# Reading a Nanobody Interface on a Sodium:Proton Antiporter

The surface covered by the binder is a patch of neighbouring strands and loops, running from Val22 to Ser59 of the target. Its character is mixed. Leu53, Leu56, Val58 and Tyr29 offer greasy or aromatic surface, Thr50, Thr51 and Thr52 offer small polar groups, and charge comes from Asp25 on one side and Arg48 and Arg55 on the other. A binder therefore has to satisfy several kinds of chemistry at once.

The target is a sodium:proton antiporter from Lactiplantibacillus, and the chain shown may be only one domain of it. The binder is a nanobody, a single antibody domain that makes contact mainly through three loops, CDR1, CDR2 and CDR3. Every structure and every binding outcome below was computed, and none has been measured.

Target sequence: MGVNSMLSLGIRPGLIASHTIVINDALSYQIRLSKLRLGPDVYRLDIRATTTLGRLTVSHAHYHNFATAQQAFNHQRHQLESH

Starting nanobody: QVQLVETGGGLVQAGGSLRLSCAASGRTSSIYSMAWFRQAPGTEREFVALILRDGSTLYADSVKGRFVISRDNDKNMAYLQMNSLKSEDTAIYYCGAASSSGRYSGEGYSGVAYWGQGTQVTVSS

In silico complex, binder last:
């Protein structure tokens, strides 16, 4: 049994996942899940839109549990894909 | 070149409604998208709503469900219907317009080509 399991490394700060949904030539969304360096297990979920005006943050949320953050990421992805 | 003029601002009680108008004049055929931004004292200008030539819309999360952007392309007008107003909606509201029909990867609102002078909205409790 490997004693130095990869699970002991945890999730490194930075971008964990992203997903881009193109609506048309004038609008796309990017959903971003990141781990912050602030305190243990702080995660941020952003929705950014790339528009004719530029790249704008439409919403953001913070989570203190990776599983909850991942569920939120998947939920937002499915919501945006259904439109 | 294009000039934008906002009207319809004023004082309103929390829970009330206002409708803002933005009139465009000049070379208006160059306008693809119109948008509303707002700025409270001591803050940066923030995105509120965007409407494209084809009628597609985008809202900031803070106003979604309460504000409705619309446009009349024949009159070169954009409108912002603001319902269920809160004190946090107090700001100067600016109309902006972009001439590009494609996505622009610059940050923030750096793709806005034309700005109005703004109209004050004050929401009292």
């Amino acid at each position: 049994m490997g004693v130095n399991s990869m699970l002991s490394l945890g999730i490194r700060p930075g971008l964990i996942a992203s997903h881009t949904i193109v609506i048309n030539d004038a609008l796309s969304y990017q959903i971003r899940l990141s781990k912050l360096r602030l305190g243990p297990d702080v995660y941020r979920l952003d929705i950014r839109a790339t528009t004719t005006l530029g790249r704008l943050t439409v919403s953001h949320a913070h989570y203190h549990n990776f599983a909850t953050a991942q569920q939120a990421f998947n939920h937002q992805r499915h919501q945006l894909e259904s439109h | 070149q294009v000039q934008l003029v906002e009207t319809g601002g004023g004082l309103v009680q929390a829970g009330g409604s206002l409708r803002l108008s933005c009139a465009a004049s000049g070379r208006t055929s160059s306008i693809y998208s119109m948008a509303w931004f707002r700025q409270a004292p001591g803050t940066e200008r923030e995105f509120v709503a965007l409407i494209l030539r084809d009628g597609s819309t985008l809202y900031a999360d803070s106003v979604k469900g309460r504000f409705v952007i619309s446009r009349d392309n024949d009159k070169n007008m954009a409108y912002l219907q603001m319902n269920s107003l809160k004190s946090e909606d107090t700001a100067i509201y600016y109309c902006g317009a972009a001439s590009s029909s494609g996505r622009y990867s610059g940050e923030g609102y750096s793709g806005v080509a034309y700005w109005g002078q703004g109209t004050q909205v004050t929401v009292s409790s």

Residues are numbered sequentially along each chain, not by an antibody scheme. At each step one substitution was made in the best design so far, and it was kept only if predicted binding improved.

## The CDR3 loop across the strands

Step 1 was R103K, in CDR3. With this substitution in place, predicted binding was about the same as for the best design so far, and the starting design was retained. Arg103 of the binder lay over target residues Asp25 to Ser28 and Thr50, its side chain hydrogen-bonding to Ser28 and to the backbone of Asp25. Lys103 covered the same residues, but its side chain bonded to the backbone of Asn24 instead. Both residues are long and positively charged, which probably explains why the swap cost so little.

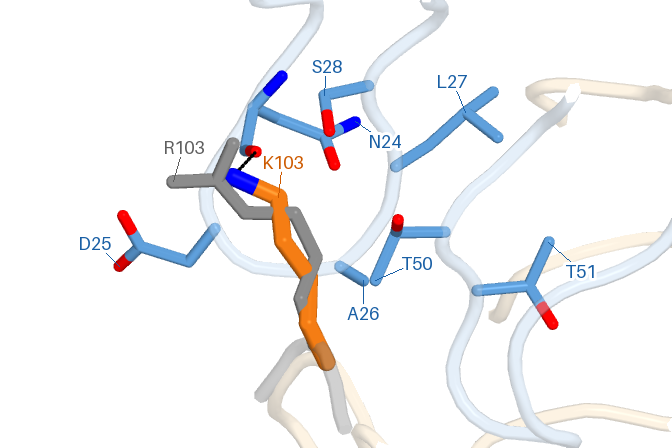
Close-up of R103K, with the old side chain in gray, the new one in orange and target residues, including Asn24, Asp25 and Ser28, in blue. In every panel, a dashed line is a polar contact in that particular model; the description keeps to bonds found in a majority of the models.

Step 2 was S105D, two positions along the same loop. According to the structural model, it left binding unaffected, so it was not carried forward. Ser105 had only grazed Thr50 and Arg55 of the target, whereas Asp105 formed a salt bridge with Arg55. The binder's Glu107 already paired with that arginine, so a second acid may have had little to add.

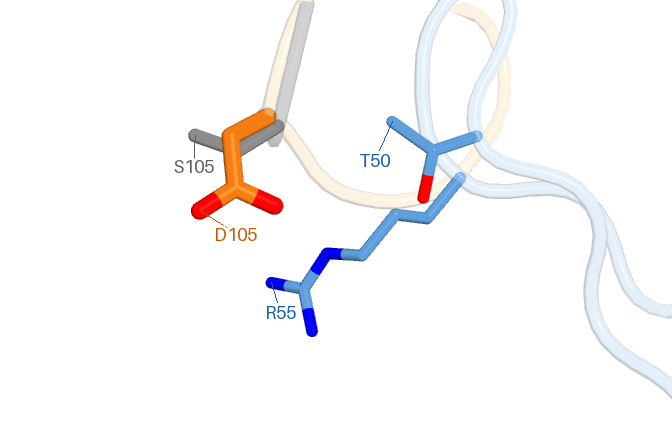
Close-up of S105D beside target residues Thr50 and Arg55.

Step 3 was Y109W, further along CDR3. Taken alone, the variant was predicted to bind about as tightly as the best design so far, which stayed unchanged. Tyr109 had sat at the edge of Leu53 and Leu56 on the target. The larger aromatic ring of Trp109 made fuller contact with Leu56, but that extra greasy contact brought no predicted gain.

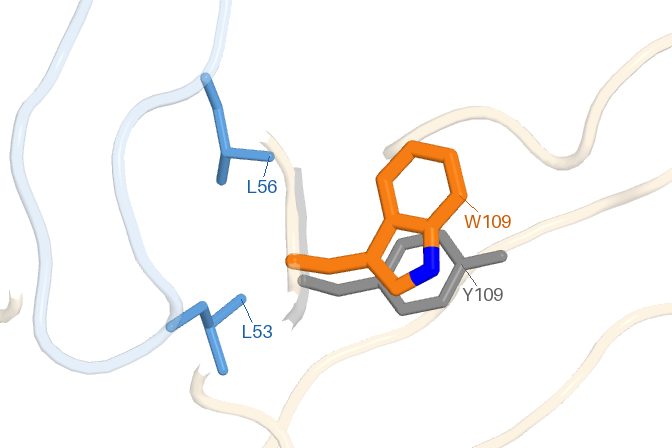
Close-up of Y109W beside target residues Leu53 and Leu56.

Step 4 was S100A, near the start of CDR3. Against the target, this form was expected to perform on a par with the best design so far, and it was set aside. Both Ser100 and Ala100 came no more than marginally near Thr52 of the target. The neighbouring Ala98 lost its own contact with Thr52, without visible consequence. A small change at the rim would be expected to matter little.

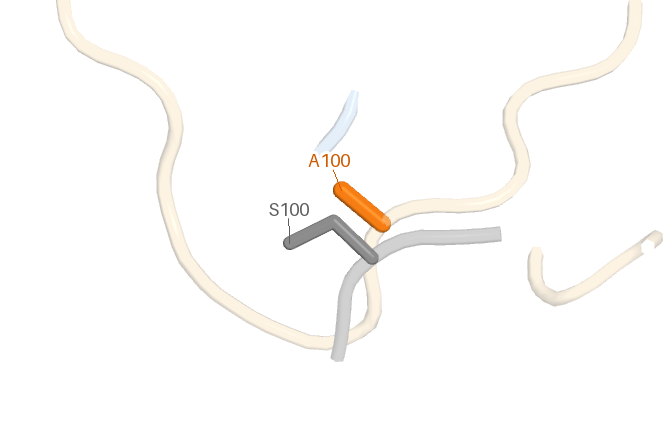
Close-up of S100A, where no target residue is close enough to be drawn.

## Greasy and polar contacts around Leu53

Step 5 was L58A, in CDR2. Basically, it pushed predicted binding nowhere, and the starting design remained the reference. Leu58 had rested against Tyr29 and Val58 of the target; the shorter Ala58 touched Leu27 instead. Elsewhere, the binder's Ala35 lost its contact with Leu53, and Arg103 lost its side-chain hydrogen bond to the backbone of Asp25. Alanine is smaller but still nonpolar, which may be enough at this position.

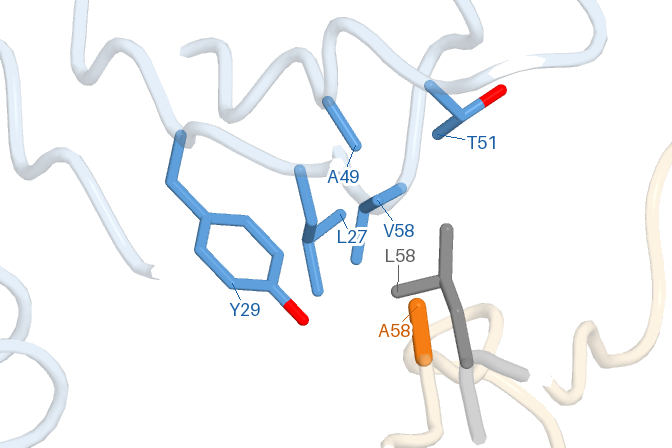
Close-up of L58A near target residues Leu27, Tyr29 and Val58.

Step 6 was V112G, towards the end of CDR3. With this substitution made, recognition of the target was predicted to deteriorate badly, and it was rejected. Val112 had pressed against Leu53 of the target. Glycine has no side chain to do so, and the model could not settle on a reliable placement for the variant. Losing a greasy contact at the centre of the patch is a likely reason.

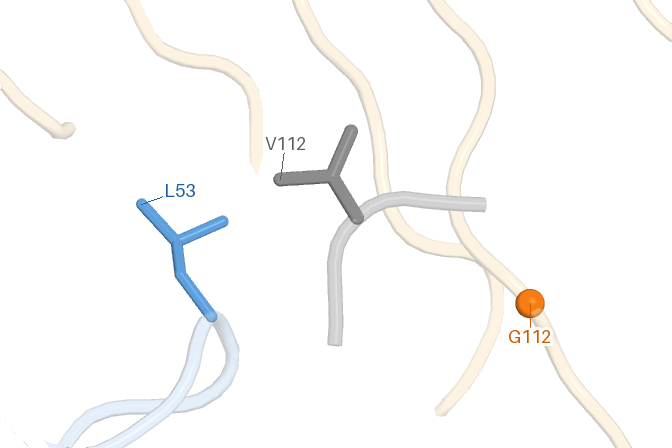
Close-up of V112G, with the variant laid onto the earlier design's pose beside target residue Leu53.

Step 7 was S33N, in CDR1. With Asn33 in place, predicted binding was weaker than for the best design so far, and the serine was kept. Ser33 had formed a hydrogen bond with Thr52 of the target. For the variant, no trustworthy arrangement of the complex emerged. Asparagine is also polar, so polarity alone does not seem to be enough here; its greater size may be the problem.

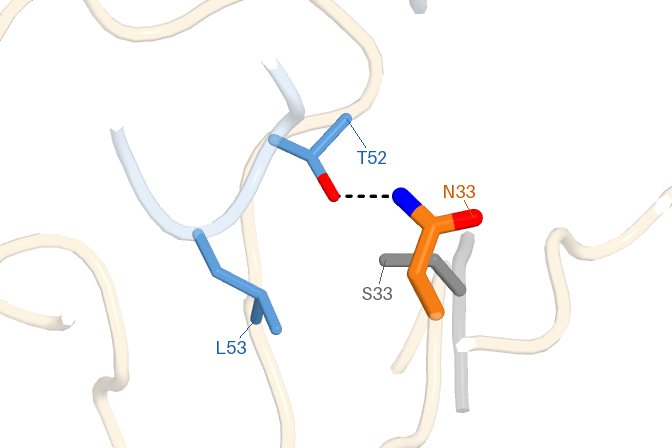
Close-up of S33N near target residues Thr52 and Leu53.

Step 8 was L50D, in CDR2. According to the structural model, it decreased binding by a large margin, and it was not adopted. Leu50 had lain against Thr51 and Leu53 of the target. With Asp50, the modelled complex lost any dependable pose. The likely reason is that a negative charge is a poor partner for a greasy leucine.

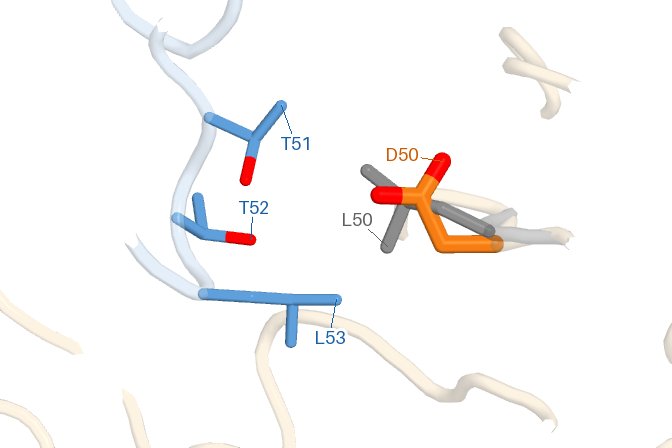
Close-up of L50D, with the variant laid onto the earlier design's pose near target residues Thr51, Thr52 and Leu53.

## The Asp25–Ala26 edge

Step 9 was G102N, in CDR3 beside Arg103. Taken alone, it was predicted to bind about as tightly as the best design so far, so no change was made. Gly102 and Asn102 alike only skimmed Asp25, Ala26, Thr51 and Thr52 of the target. Arg103 lost its side-chain hydrogen bonds to Ser28 and to the backbone of Asp25, yet the prediction hardly moved. Those two bonds may therefore be worth less than they appear.

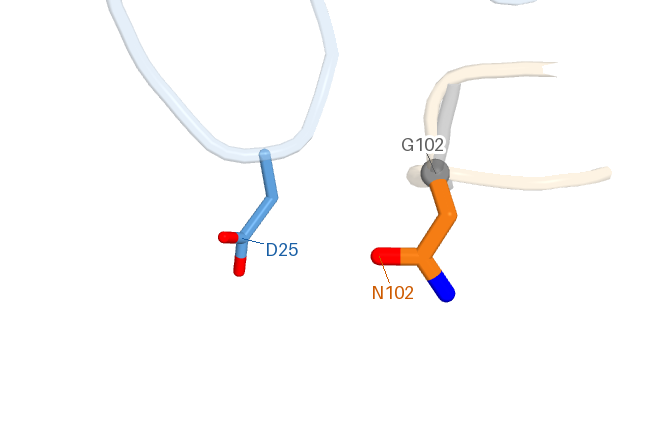
Close-up of G102N beside target residue Asp25.

Step 10 was S101G, one position earlier. Against the target, it was expected to perform on a par with the best design so far, which again stood. Ser101 had made only slight contact with Asp25, Ala26 and Thr52, and Gly101 did the same. Little side-chain contact was present to be lost.

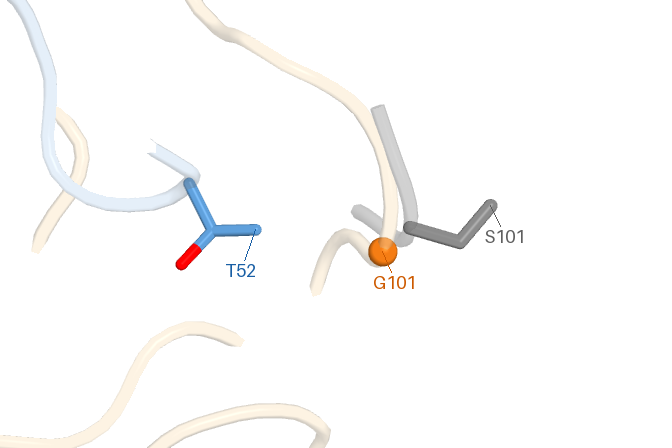
Close-up of S101G beside target residue Thr52.

Step 11 was L52Y, in CDR2. Basically, it pushed predicted binding upward, and Tyr52 was carried forward in the new best design. Leu52 had touched only Ala26 of the target. Tyr52 kept that contact, reached Thr52 as well, and used its side chain to hydrogen-bond to the backbone of Ala26. Arg103 lost its side-chain bond to the backbone of Asp25 in the process. A larger residue that is both aromatic and polar probably suits this mixed edge better than a purely greasy one.

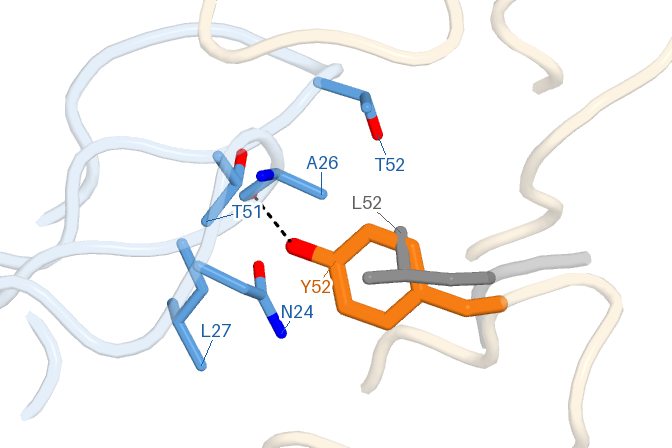
Close-up of L52Y near target residues including Asn24, Ala26 and Thr52.

Step 12 was R103A, now tested alongside Tyr52. With it made, recognition of the target was predicted to continue unaltered, and Arg103 was kept. Ala103 gave up the side-chain bond to Ser28 and the contacts with Asp25, Leu27 and Ser28, but still touched Ala26 and Thr50. The backbone hydrogen bond between position 103 and Asp25 survived, as it had with lysine. That bond, along with new contacts from Phe37 to Leu56 and Ser110 to Leu53, may have offset the loss.

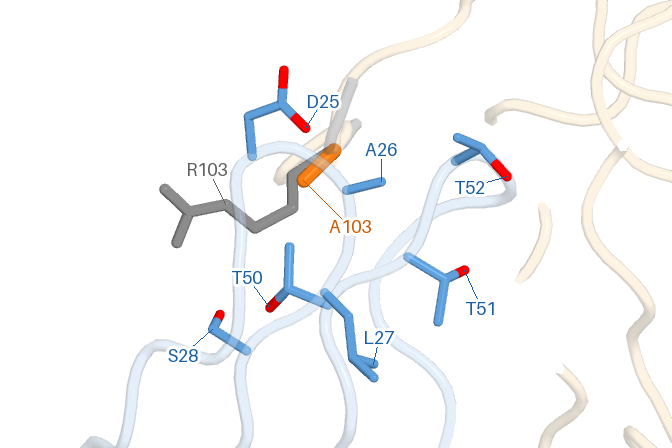
Close-up of R103A near target residues including Asp25, Leu27, Ser28 and Thr50.

Step 13 was G102R, at the position where asparagine had been tried. With Arg102 in place, predicted binding was stronger than for the best design so far, and the substitution was carried forward with Tyr52. Arg102 itself still only skimmed the target. Around it, Tyr52 gained a side-chain hydrogen bond to the backbone of Thr52, and Phe37 reached Leu56, while Ala98 lost Thr52 and Arg103 lost Ser28. Positive charge near Asp25 may have helped, which would fit the lack of gain from neutral asparagine, but no salt bridge was modelled.

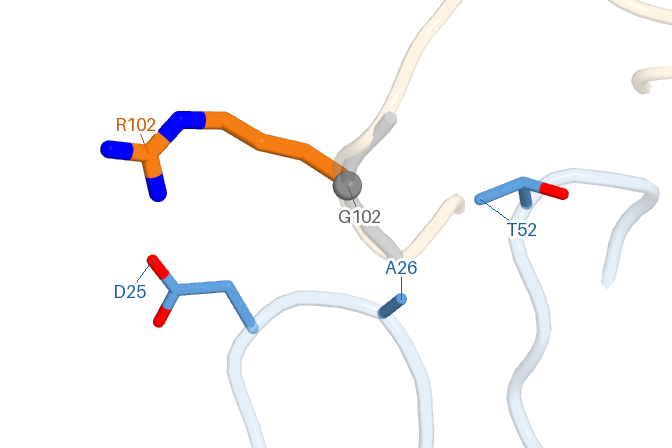
Close-up of G102R near target residues Asp25, Ala26 and Thr52.

## The far end of CDR3

Step 14 was Y109P. According to the structural model, it increased binding, and Pro109 joined Tyr52 and Arg102 in the best design so far. Tyr109 had only brushed Leu53 and Leu56 of the target, whereas Pro109 settled against Leu56. Trp109 had done the same in the starting design without a predicted benefit, so contact with Leu56 cannot be the whole explanation. The contacts leave the rest open.

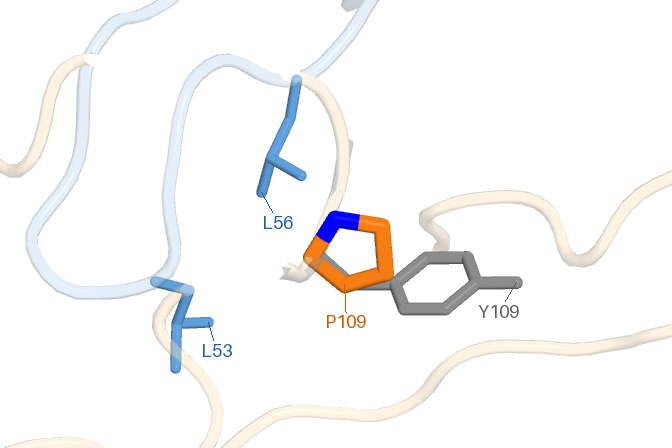
Close-up of Y109P beside target residues Leu53 and Leu56.

Step 15 was S110F, next door. Taken alone, it was predicted to bind less tightly than the best design so far, and Ser110 was retained. Ser110 and Phe110 both made only slight contact with Leu53. Around the new ring, however, Pro109 lost Leu56, and Tyr52 lost its hydrogen bond to the backbone of Thr52. The bulk of phenylalanine may have disturbed its surroundings without earning a contact of its own.

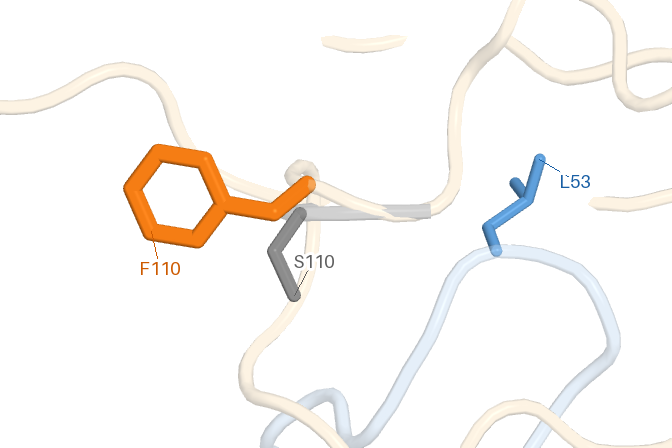
Close-up of S110F beside target residue Leu53.

Step 16 was E107D. Against the target, it was expected to perform on a par with the best design so far, and Glu107 stayed. Glu107 had formed salt bridges with both Arg48 and Arg55 of the target. The shorter Asp107 kept only the one with Arg55. The retained negative charge probably accounts for the small effect.

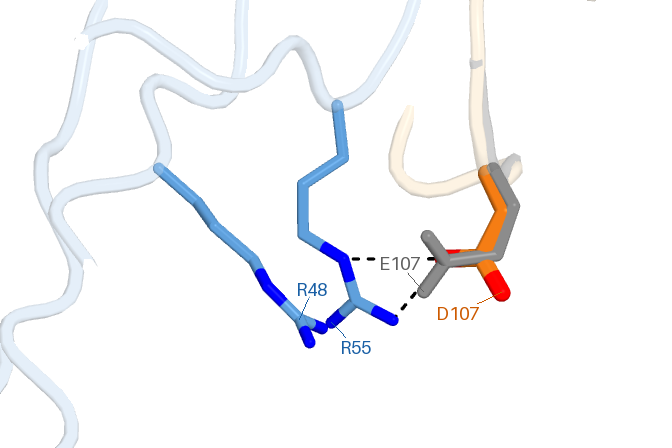
Close-up of E107D beside target residues Arg48 and Arg55.

The best design overall carried L52Y + G102R + Y109P. Its predicted binding was far better than that of the starting nanobody, although the modelled interface earned only moderate confidence.

Final nanobody: QVQLVETGGGLVQAGGSLRLSCAASGRTSSIYSMAWFRQAPGTEREFVALIYRDGSTLYADSVKGRFVISRDNDKNMAYLQMNSLKSEDTAIYYCGAASSSRRYSGEGPSGVAYWGQGTQVTVSS

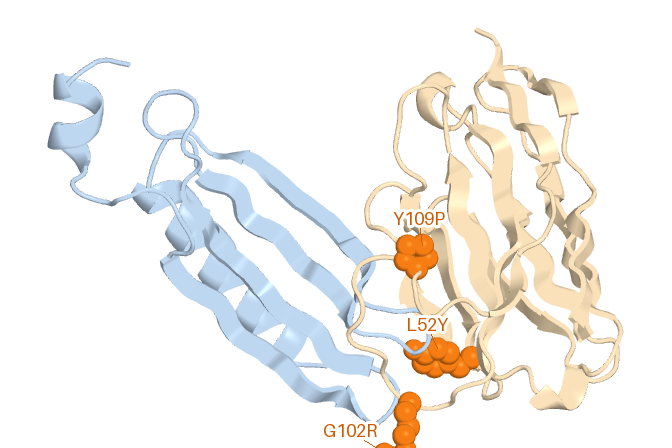
The whole final complex, with the target in pale blue, the binder in pale orange and the side chains that differ from the start shown as orange spheres.

## What this target wants from a binder

The predictions favor a greasy centre facing Leu53. Position 50 should stay nonpolar and uncharged, and position 112 should keep a side chain such as valine. Position 58 looks more forgiving, since alanine served about as well as leucine.

Beside that centre, position 33 favors a small polar residue that can bond with Thr52; asparagine was a poor replacement. At position 52, the predictions favor tyrosine, which combines an aromatic surface with hydrogen bonding along Ala26 and Thr52.

In CDR3, arginine at 102 is favored, though the reason is uncertain. Position 103 accepted arginine, lysine or alanine, which suggests that its backbone bond to Asp25 matters more than its side chain. An acid at 107 suits Arg55, and either length was acceptable. Proline is favored at 109, for reasons only partly visible in the contacts, and 110 is best kept small.

The main things to avoid are a charge against Leu53, a missing side chain at 112 and excess bulk at 110. New contacts also deserve caution: the added salt bridge at 105 and the larger ring at 109 both looked attractive, yet neither was predicted to improve binding.